Q: What surface does this nanobody cover on its target, a bacterial RNA-binding S4 domain-containing protein?

Target: MRLDVFLKASGVIKRRSLANELCDRGLVSVNGAKGKAGRVLKEGDIVDVKVGMYKYKLEVLSLPERKVNRLTEENFRILEKSVEKVDG

Starting nanobody: EVQLVESGGGLVQPGGSLRLSCTASGMIFSIYSMGWYRQAPGNQRELAATIRSSGNTYYADSVKGRFTISRDKNTVYLQMNSLKPEDTAVYYCHLIERVSRYRYGHYWGQGTQVTVSS

Modelled complex:
Amino acid sequence: MRLDVFLKASGVIKRRSLANELCDRGLVSVNGAKGKAGRVLKEGDIVDVKVGMYKYKLEVLSLPERKVNRLTEENFRILEKSVEKVDG
Amino acid sequence: EVQLVESGGGLVQPGGSLRLSCTASGMIFSIYSMGWYRQAPGNQRELAATIRSSGNTYYADSVKGRFTISRDKNTVYLQMNSLKPEDTAVYYCHLIERVSRYRYGHYWGQGTQVTVSS
């Protein structure tokens, strides 16, 4: 499953076009490296994404071979969800 | 089919320590990870610590340096040191079973209360 498809199907990013934009802007990483929208994910991959004020850390588990509308807890889990604060 | 039995919760003063344990039983194809989630009143359940069968660990930032997760076969432990009132929560054992490359199962314990209060 492509990274951009995964981000939309997980529900973390509402639109695939936004997922592509975040990847291009360097706001998504896979295992610590810049995440390309077309990267094929595998079991154990750690996906970090920054969208608006939110930061998510996701762990990939199983992924369906075909496109699906929505992923479940069989497919990934959230390791961290936090609000990025700008003020010190 | 998989059952998780937790122990070790309780009441402790700030700065104190507790050790949680959880043993998995039943038919298990393979364990992908075991770990601990916690839920304080009014909050969503959040991951505290997890350990993969590969040995890789992950800790929430709020517990890093104070909590240590370890595993021996089907038993996972959480050593909780330097406890703070903010650590007060119900702690749930969690297991991810890898049935196949396409199928993962999630299992949860009943929860054990940890209360940190003076």

A: It covers strands and loops rich in glutamate, including the target's Glu43, Glu59, Glu65, Glu73, Glu74 and Glu80. Among them lie the target's hydrophobic Leu61 and Leu79 and positive Lys57 and Arg77. Numbering is sequential along each chain, not by an antibody scheme. All structures and binding outcomes here are predicted from models, not measured. Each round makes swaps in the template, the best binder so far.

Q: Is tyrosine in place of Arg52, in CDR2, a gain-of-affinity swap?

A: Yes, predicted affinity improves. Arginine forms a salt bridge with the target's Glu59, and touches and hydrogen-bonds to the backbone at its Gly44. Tyrosine gives these up to hydrogen-bond to Glu59 and lie against it, while the binder's Thr50 stops packing on the target's Arg77. Close packing against Glu59 may matter more than pairing its charge. Tyr52 enters the template.

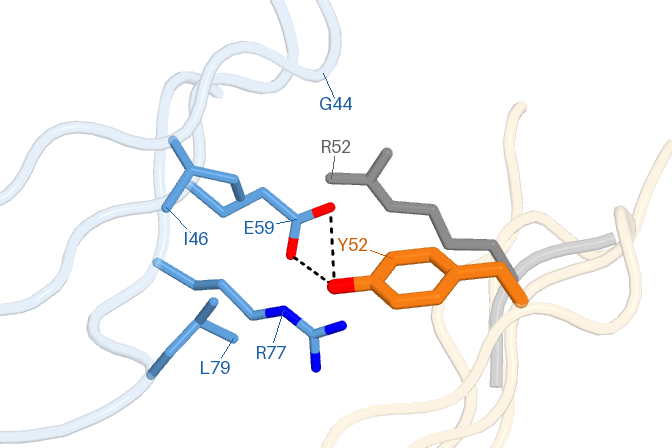
Tyrosine (orange) in place of Arg52 (gray), near the target's Gly44, Glu59 and Arg77 (blue). These views use one predicted model apiece and draw its polar contacts as dashes; the text follows the consensus of the predictions, so the two can differ.

Q: Should I order the variant with tyrosine in place of His106, in CDR3? Does it bind better or worse?

A: Far worse, by prediction. Histidine rests against the target's Glu73 and hydrogen-bonds to its backbone. With tyrosine, no reliable binding arrangement emerges. The longer ring may be unable to make that close approach. His106 stays.

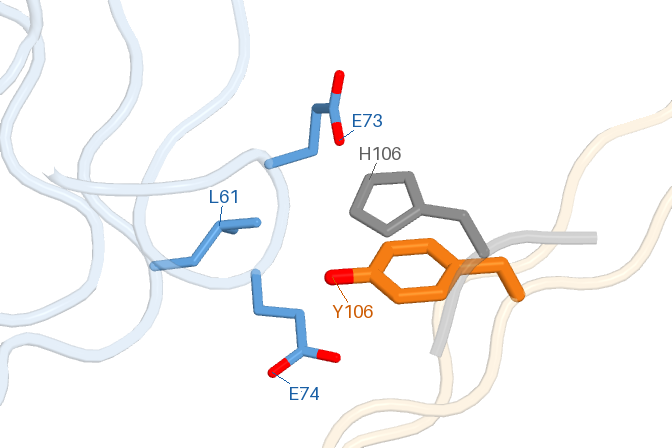
Tyrosine in place of His106, near the target's Glu73 and Glu74.

Q: Would lysine in place of Tyr52 compromise the binder's hold?

A: Yes, the predicted hold weakens. Lysine forms a salt bridge with the target's Glu59 but lacks tyrosine's packing against it. As with arginine, an opposite charge seems a poor trade for that fit. Tyr52 stays.

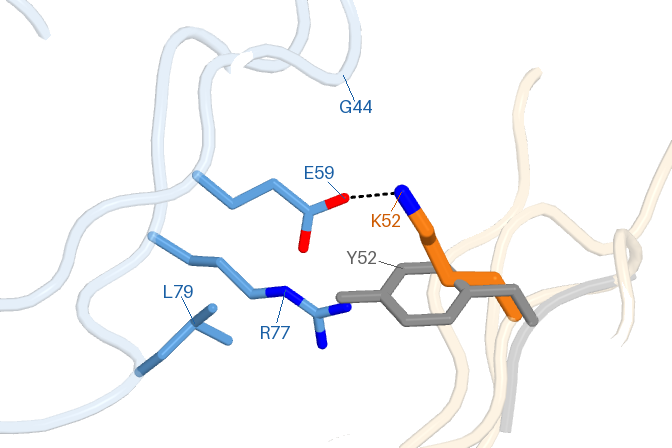
Lysine in place of Tyr52, near the target's Glu59 and Arg77.

Q: Does proline in place of Gly105, in CDR3, gain affinity?

A: Yes, modelled affinity rises. Glycine has no consistent contact, and proline only grazes the target's Glu74, so contacts hardly explain the gain. Proline restricts the backbone and may steady the loop in its binding shape. Pro105 joins the template.

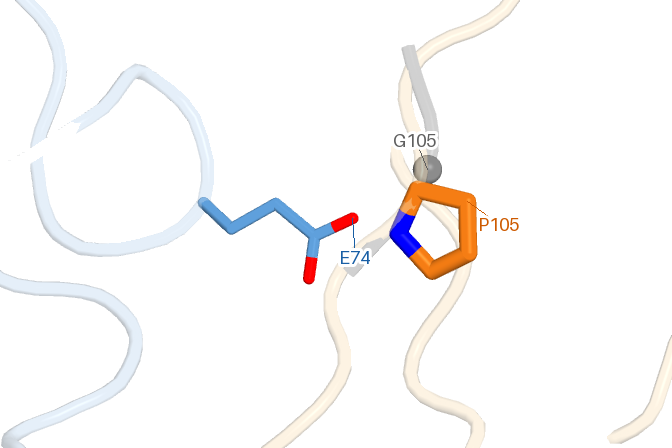
Proline in place of Gly105, beside the target's Glu74.

Q: Is tyrosine in place of Arg98, in CDR3, better or worse for binding?

A: Far worse; predicted binding drops sharply. Arginine forms a salt bridge with the target's Glu43, and the tyrosine variant has no dependable placement on the target. This acidic spot probably favors a positive, flexible side chain over a neutral ring. Arg98 stays.

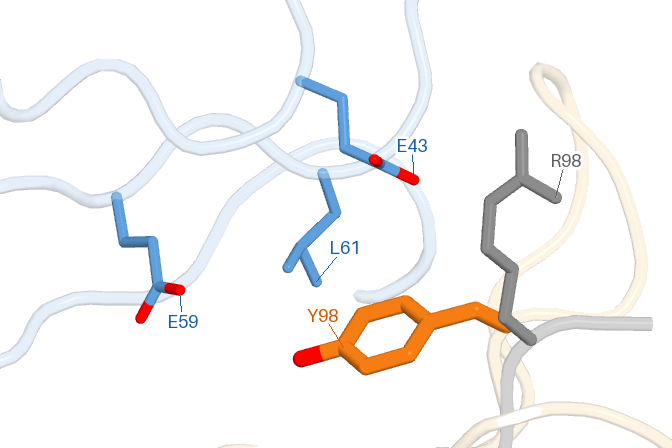
Tyrosine in place of Arg98, laid onto the template's pose near the target's Glu43 and Leu61.

Q: Is glutamate in place of Ile96, in CDR3, likely to loosen the hold?

A: Yes, severely, in the prediction. Isoleucine packs against the target's Leu61 and Arg77, whereas the glutamate variant finds no convincing fit. Although Arg77 offers an opposite charge, burying an acid beside a leucine is probably too costly. Ile96 stays.

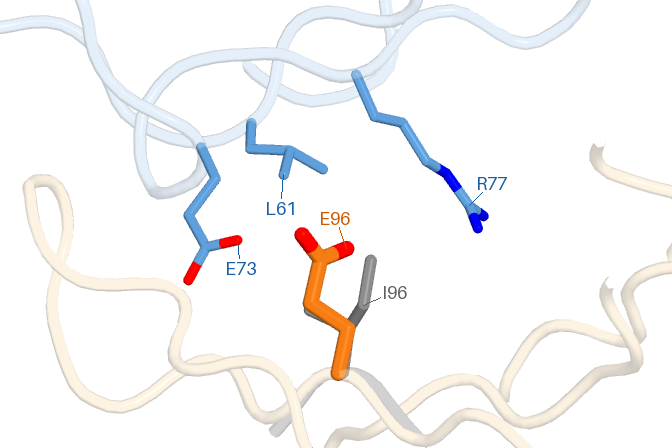
Glutamate in place of Ile96, laid onto the template's pose near the target's Leu61 and Arg77.

Q: Do glutamine in place of Tyr58, in CDR2, and phenylalanine in place of Tyr104, in CDR3, together raise affinity?

A: No, predicted affinity falls steeply. Tyr58 lies against the target's Lys57 and Leu79 and hydrogen-bonds to its Glu80. Tyr104 packs against the target's Glu43, Leu61 and Ser62, hydrogen-bonding to Glu43 and, through the backbone, to Glu74. The pair removes a ring at one site and a hydroxyl at the other, leaving the binder's position uncertain. Neither swap can be blamed alone, and neither is kept.

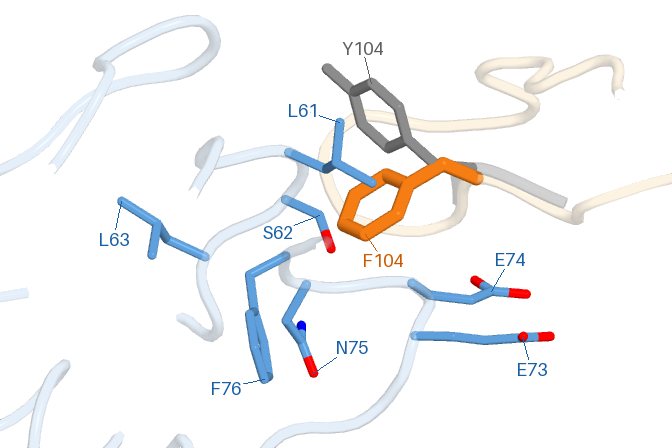
Phenylalanine in place of Tyr104, laid onto the template's pose near the target's Leu61, Ser62 and Glu74.

Q: Would I get better or worse binding with alanine in place of Tyr104?

A: Neither; it is predicted to be about the same. Alanine keeps only the backbone hydrogen bond to the target's Glu74. The binder's Tyr32 loses its packing on the target's Glu43, and its Arg98 and Arg101 lose salt bridges to the target's Glu43 and Glu65. In exchange, Arg98 hydrogen-bonds to the backbone of the target's Leu61, and the binder's Tyr102 meets the target's Pro64. The ring seems dispensable, perhaps because its neighbors adjust. The template keeps Tyr104.

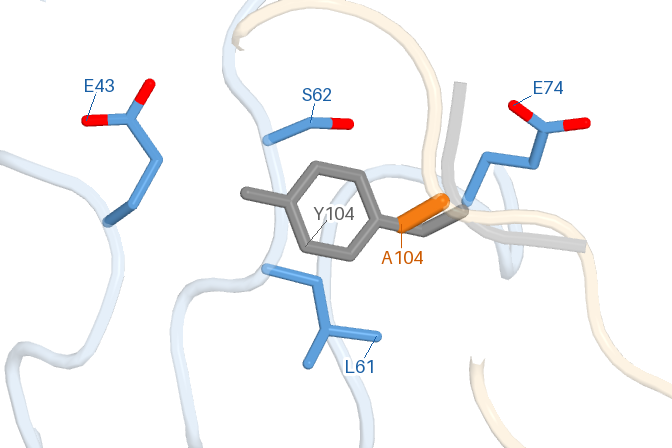
Alanine in place of Tyr104, near the target's Glu43, Leu61, Ser62 and Glu74.

Q: Would isoleucine in place of Ser33, in CDR1, compromise the hold?

A: Yes, the hold is expected to weaken. Serine hydrogen-bonds to the target's Arg77, while isoleucine merely presses against it, and the binder's Tyr32 loses its packing on the target's Glu43. Arginine's charged tip probably prefers a small polar partner here. Ser33 stays.

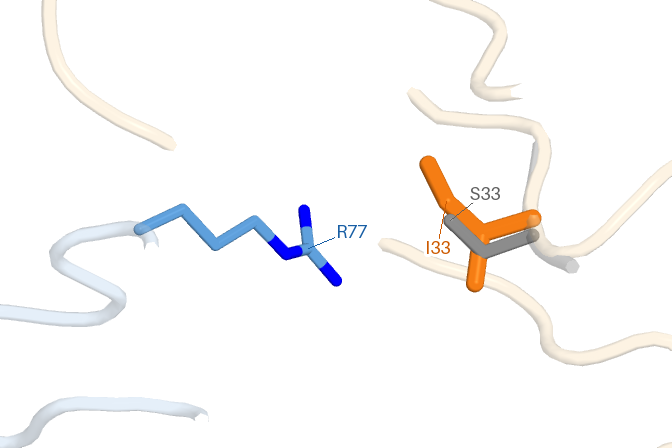
Isoleucine in place of Ser33, beside the target's Arg77.

Q: Is glutamate in place of Thr50, in CDR2, a gain in affinity?

A: No, it reduces predicted affinity. Threonine hydrogen-bonds to the target's Arg77 and touches it in this template. Glutamate keeps the touch and forms a salt bridge, and the binder's Tyr52 gains a hydrogen bond to Arg77, but its Tyr58 loses contact with the target's Lys57. The new bridge may not repay the cost of fitting a longer, charged group into a largely acidic interface. Thr50 stays.

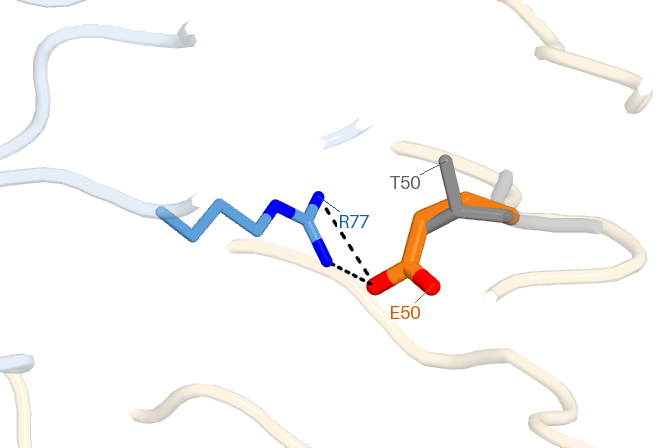
Glutamate in place of Thr50, beside the target's Arg77.

Q: If I order histidine in place of Tyr58, should I expect better or worse binding?

A: Neither; computed binding is about level. Histidine still lies against the target's Lys57 and Leu79 but drops the hydrogen bond to its Glu80. The binder's Asp61 gains a backbone hydrogen bond to Glu80, while its Tyr32 loses packing on the target's Glu43. A flat ring seems more important here than the hydroxyl. The template keeps Tyr58.

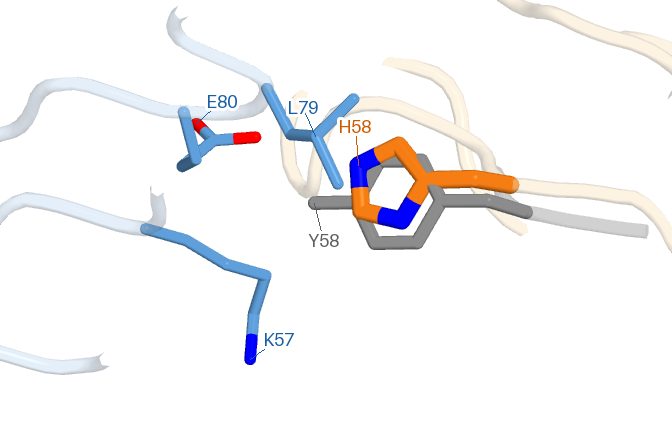
Histidine in place of Tyr58, near the target's Lys57, Leu79 and Glu80.

Q: Would tryptophan in place of Tyr32, in CDR1, together with arginine in place of Tyr104, compromise the hold?

A: Unlikely; the predicted hold tightens. Like tyrosine, Trp32 packs against the target's Glu43 and Leu61 and hydrogen-bonds to its Glu59, but it trades packing on Glu59 for the target's Gly44.

Arg104 replaces tyrosine's contacts to Glu43 with a salt bridge and keeps those to the target's Leu61, Ser62 and Glu74. It adds packing on Glu74 and a hydrogen bond to Leu61's backbone. The binder's Tyr102 gains a backbone hydrogen bond to Ser62 and its Arg103 settles against Glu74, though its Arg101 loses the bridge to the target's Glu65.

A broader ring and a positive charge among glutamates are both plausible benefits, but their shares cannot be separated. Both enter the template.

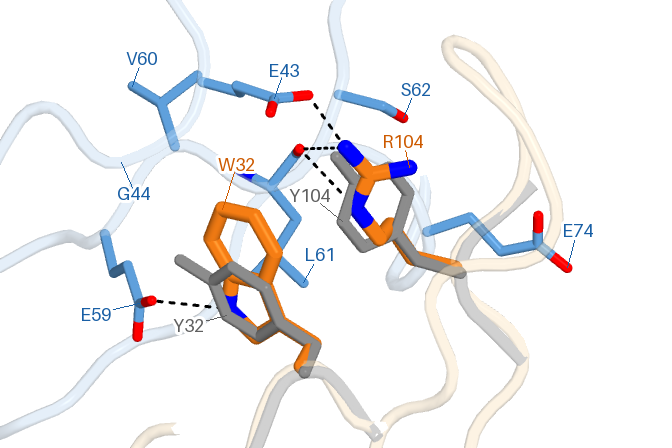
Tryptophan in place of Tyr32 and arginine in place of Tyr104, near the target's Glu43, Gly44, Glu59, Leu61 and Glu74.

Q: Does lysine in place of Arg98 increase affinity?

A: No, predicted affinity is essentially unchanged. Lysine preserves the salt bridge to the target's Glu43, and the binder's Asp61 gains contact with the target's Glu80. Either positive side chain appears to serve. The template keeps Arg98.

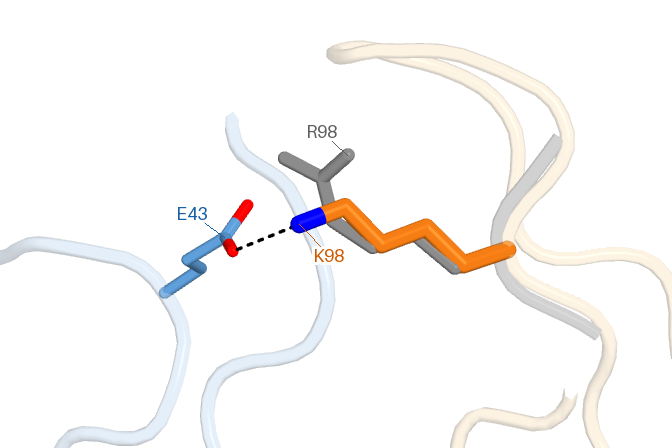
Lysine in place of Arg98, beside the target's Glu43.

Q: Is binding better or worse with leucine in place of Arg98 and tyrosine in place of Arg103, both in CDR3?

A: Far worse, as modelled. Arg98 pairs with the target's Glu43, while Arg103 both bridges to and lies against its Glu74. With the two swaps, no trustworthy complex emerges. Removing two positive charges from an acidic site is a likely cause, though the role of Arg103 alone is unresolved. Both arginines stay.

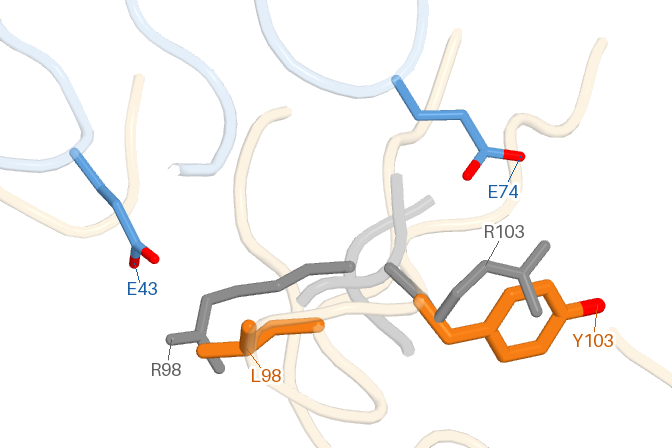
Leucine in place of Arg98 and tyrosine in place of Arg103, near the target's Glu43 and Glu74.

Q: Would proline in place of Arg101, in CDR3, weaken the hold?

A: Unlikely; the predicted hold stays about the same. Both residues only brush the target's Glu43 and Ser62, and the binder's Asp61 picks up contact with the target's Glu80. In this template, the charge at this position seems to contribute little. Arg101 stays.

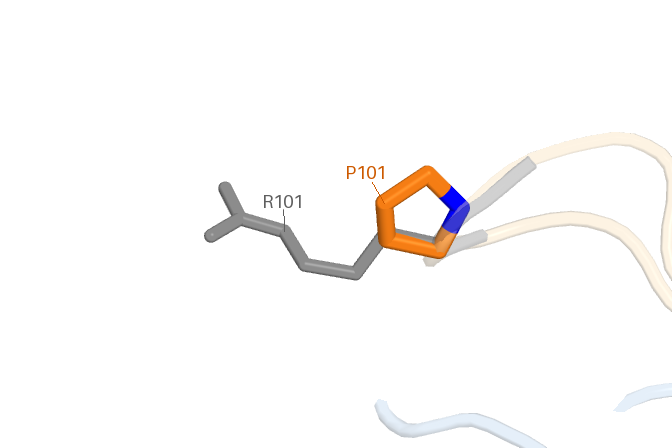
Proline in place of Arg101, with no target residue close enough to be drawn.

Q: Is leucine in place of Tyr52 a gain-of-affinity swap?

A: No, computed affinity is about the same. Leucine packs against the target's Glu59 without tyrosine's hydrogen bond. The binder's Thr50 gains packing on the target's Arg77, and its Lys64 bridges to the target's Glu80. Meanwhile, the binder's Tyr37, Tyr58 and Tyr102 lose hydrogen bonds to the target's Arg77, Glu80 and Glu65, respectively. Uncharged bulk against Glu59 appears sufficient. The template keeps Tyr52.

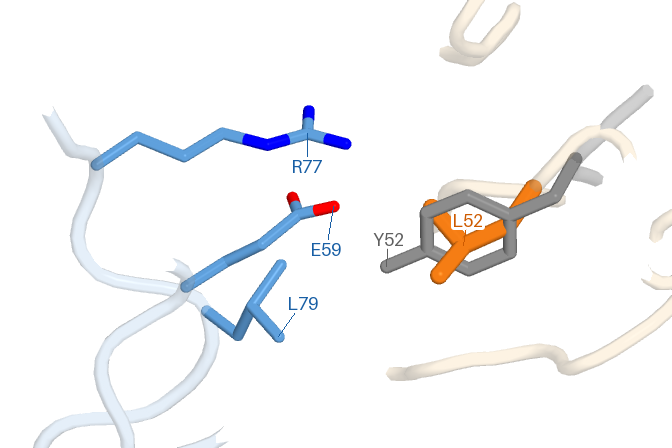
Leucine in place of Tyr52, near the target's Glu59, Arg77 and Leu79.

Q: Should I expect better or worse binding from aspartate in place of Tyr52?

A: Far worse; predicted binding falls sharply. Tyrosine packs against and hydrogen-bonds to the target's Glu59, but the aspartate variant has no credible docked position. A short acid probably loses the packing and repels the glutamate as well. Tyr52 stays.

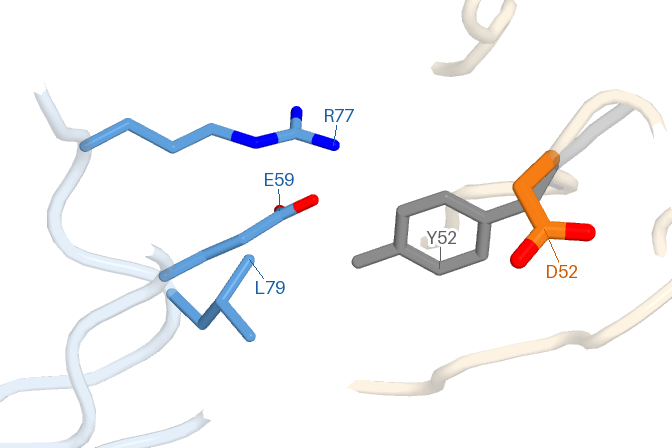
Aspartate in place of Tyr52, laid onto the template's pose near the target's Glu59 and Arg77.

Q: Which design comes out best overall?

A: The template from round twelve, carrying Trp32, Tyr52, Arg104 and Pro105. It is predicted to bind far better than the starting nanobody, with a confidently modelled interface.

Final nanobody: EVQLVESGGGLVQPGGSLRLSCTASGMIFSIWSMGWYRQAPGNQRELAATIYSSGNTYYADSVKGRFTISRDKNTVYLQMNSLKPEDTAVYYCHLIERVSRYRRPHYWGQGTQVTVSS

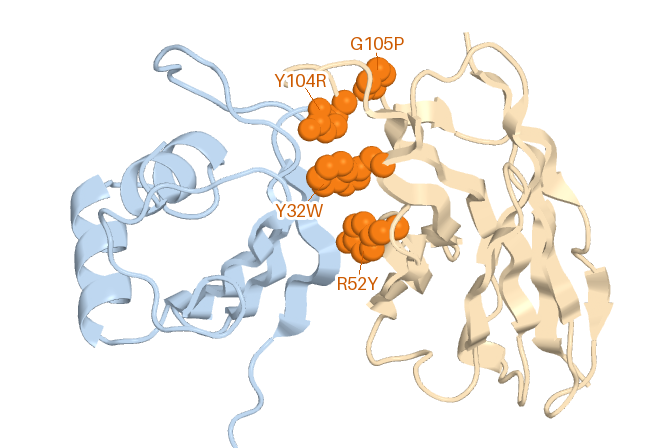
The whole final complex, with the target pale blue, the binder pale orange and the side chains that differ from the start as orange spheres.

Q: What does this target want from a binder?

A: The predictions favor positive charge in CDR3 facing the target's Glu43 and Glu74: arginine or lysine at binder position 98, with Arg103 and Arg104 alongside. They favor Trp32 over the target's Glu43, Gly44 and Leu61, though its benefit appears only together with Arg104. Proline at 105 helps, possibly by shaping the loop, while position 101 tolerates losing its charge.

Elsewhere, fit appears to outweigh charge pairing. Binder position 52 suits uncharged bulk, tyrosine or leucine, against the target's Glu59. Position 58 suits a ring, tyrosine or histidine, over the target's Lys57 and Leu79. The target's Arg77 is best met by the small hydroxyl side chains of Ser33 and Thr50, with hydrophobic Ile96 against it and the target's Leu61. The binder's His106 suits the backbone of the target's Glu73.

The predictions argue against acids at binder positions 50, 52 and 96, even where a salt bridge is available. They also disfavor positive charge at 52, isoleucine at 33, tyrosine at 106 and losing the positive charge at 98.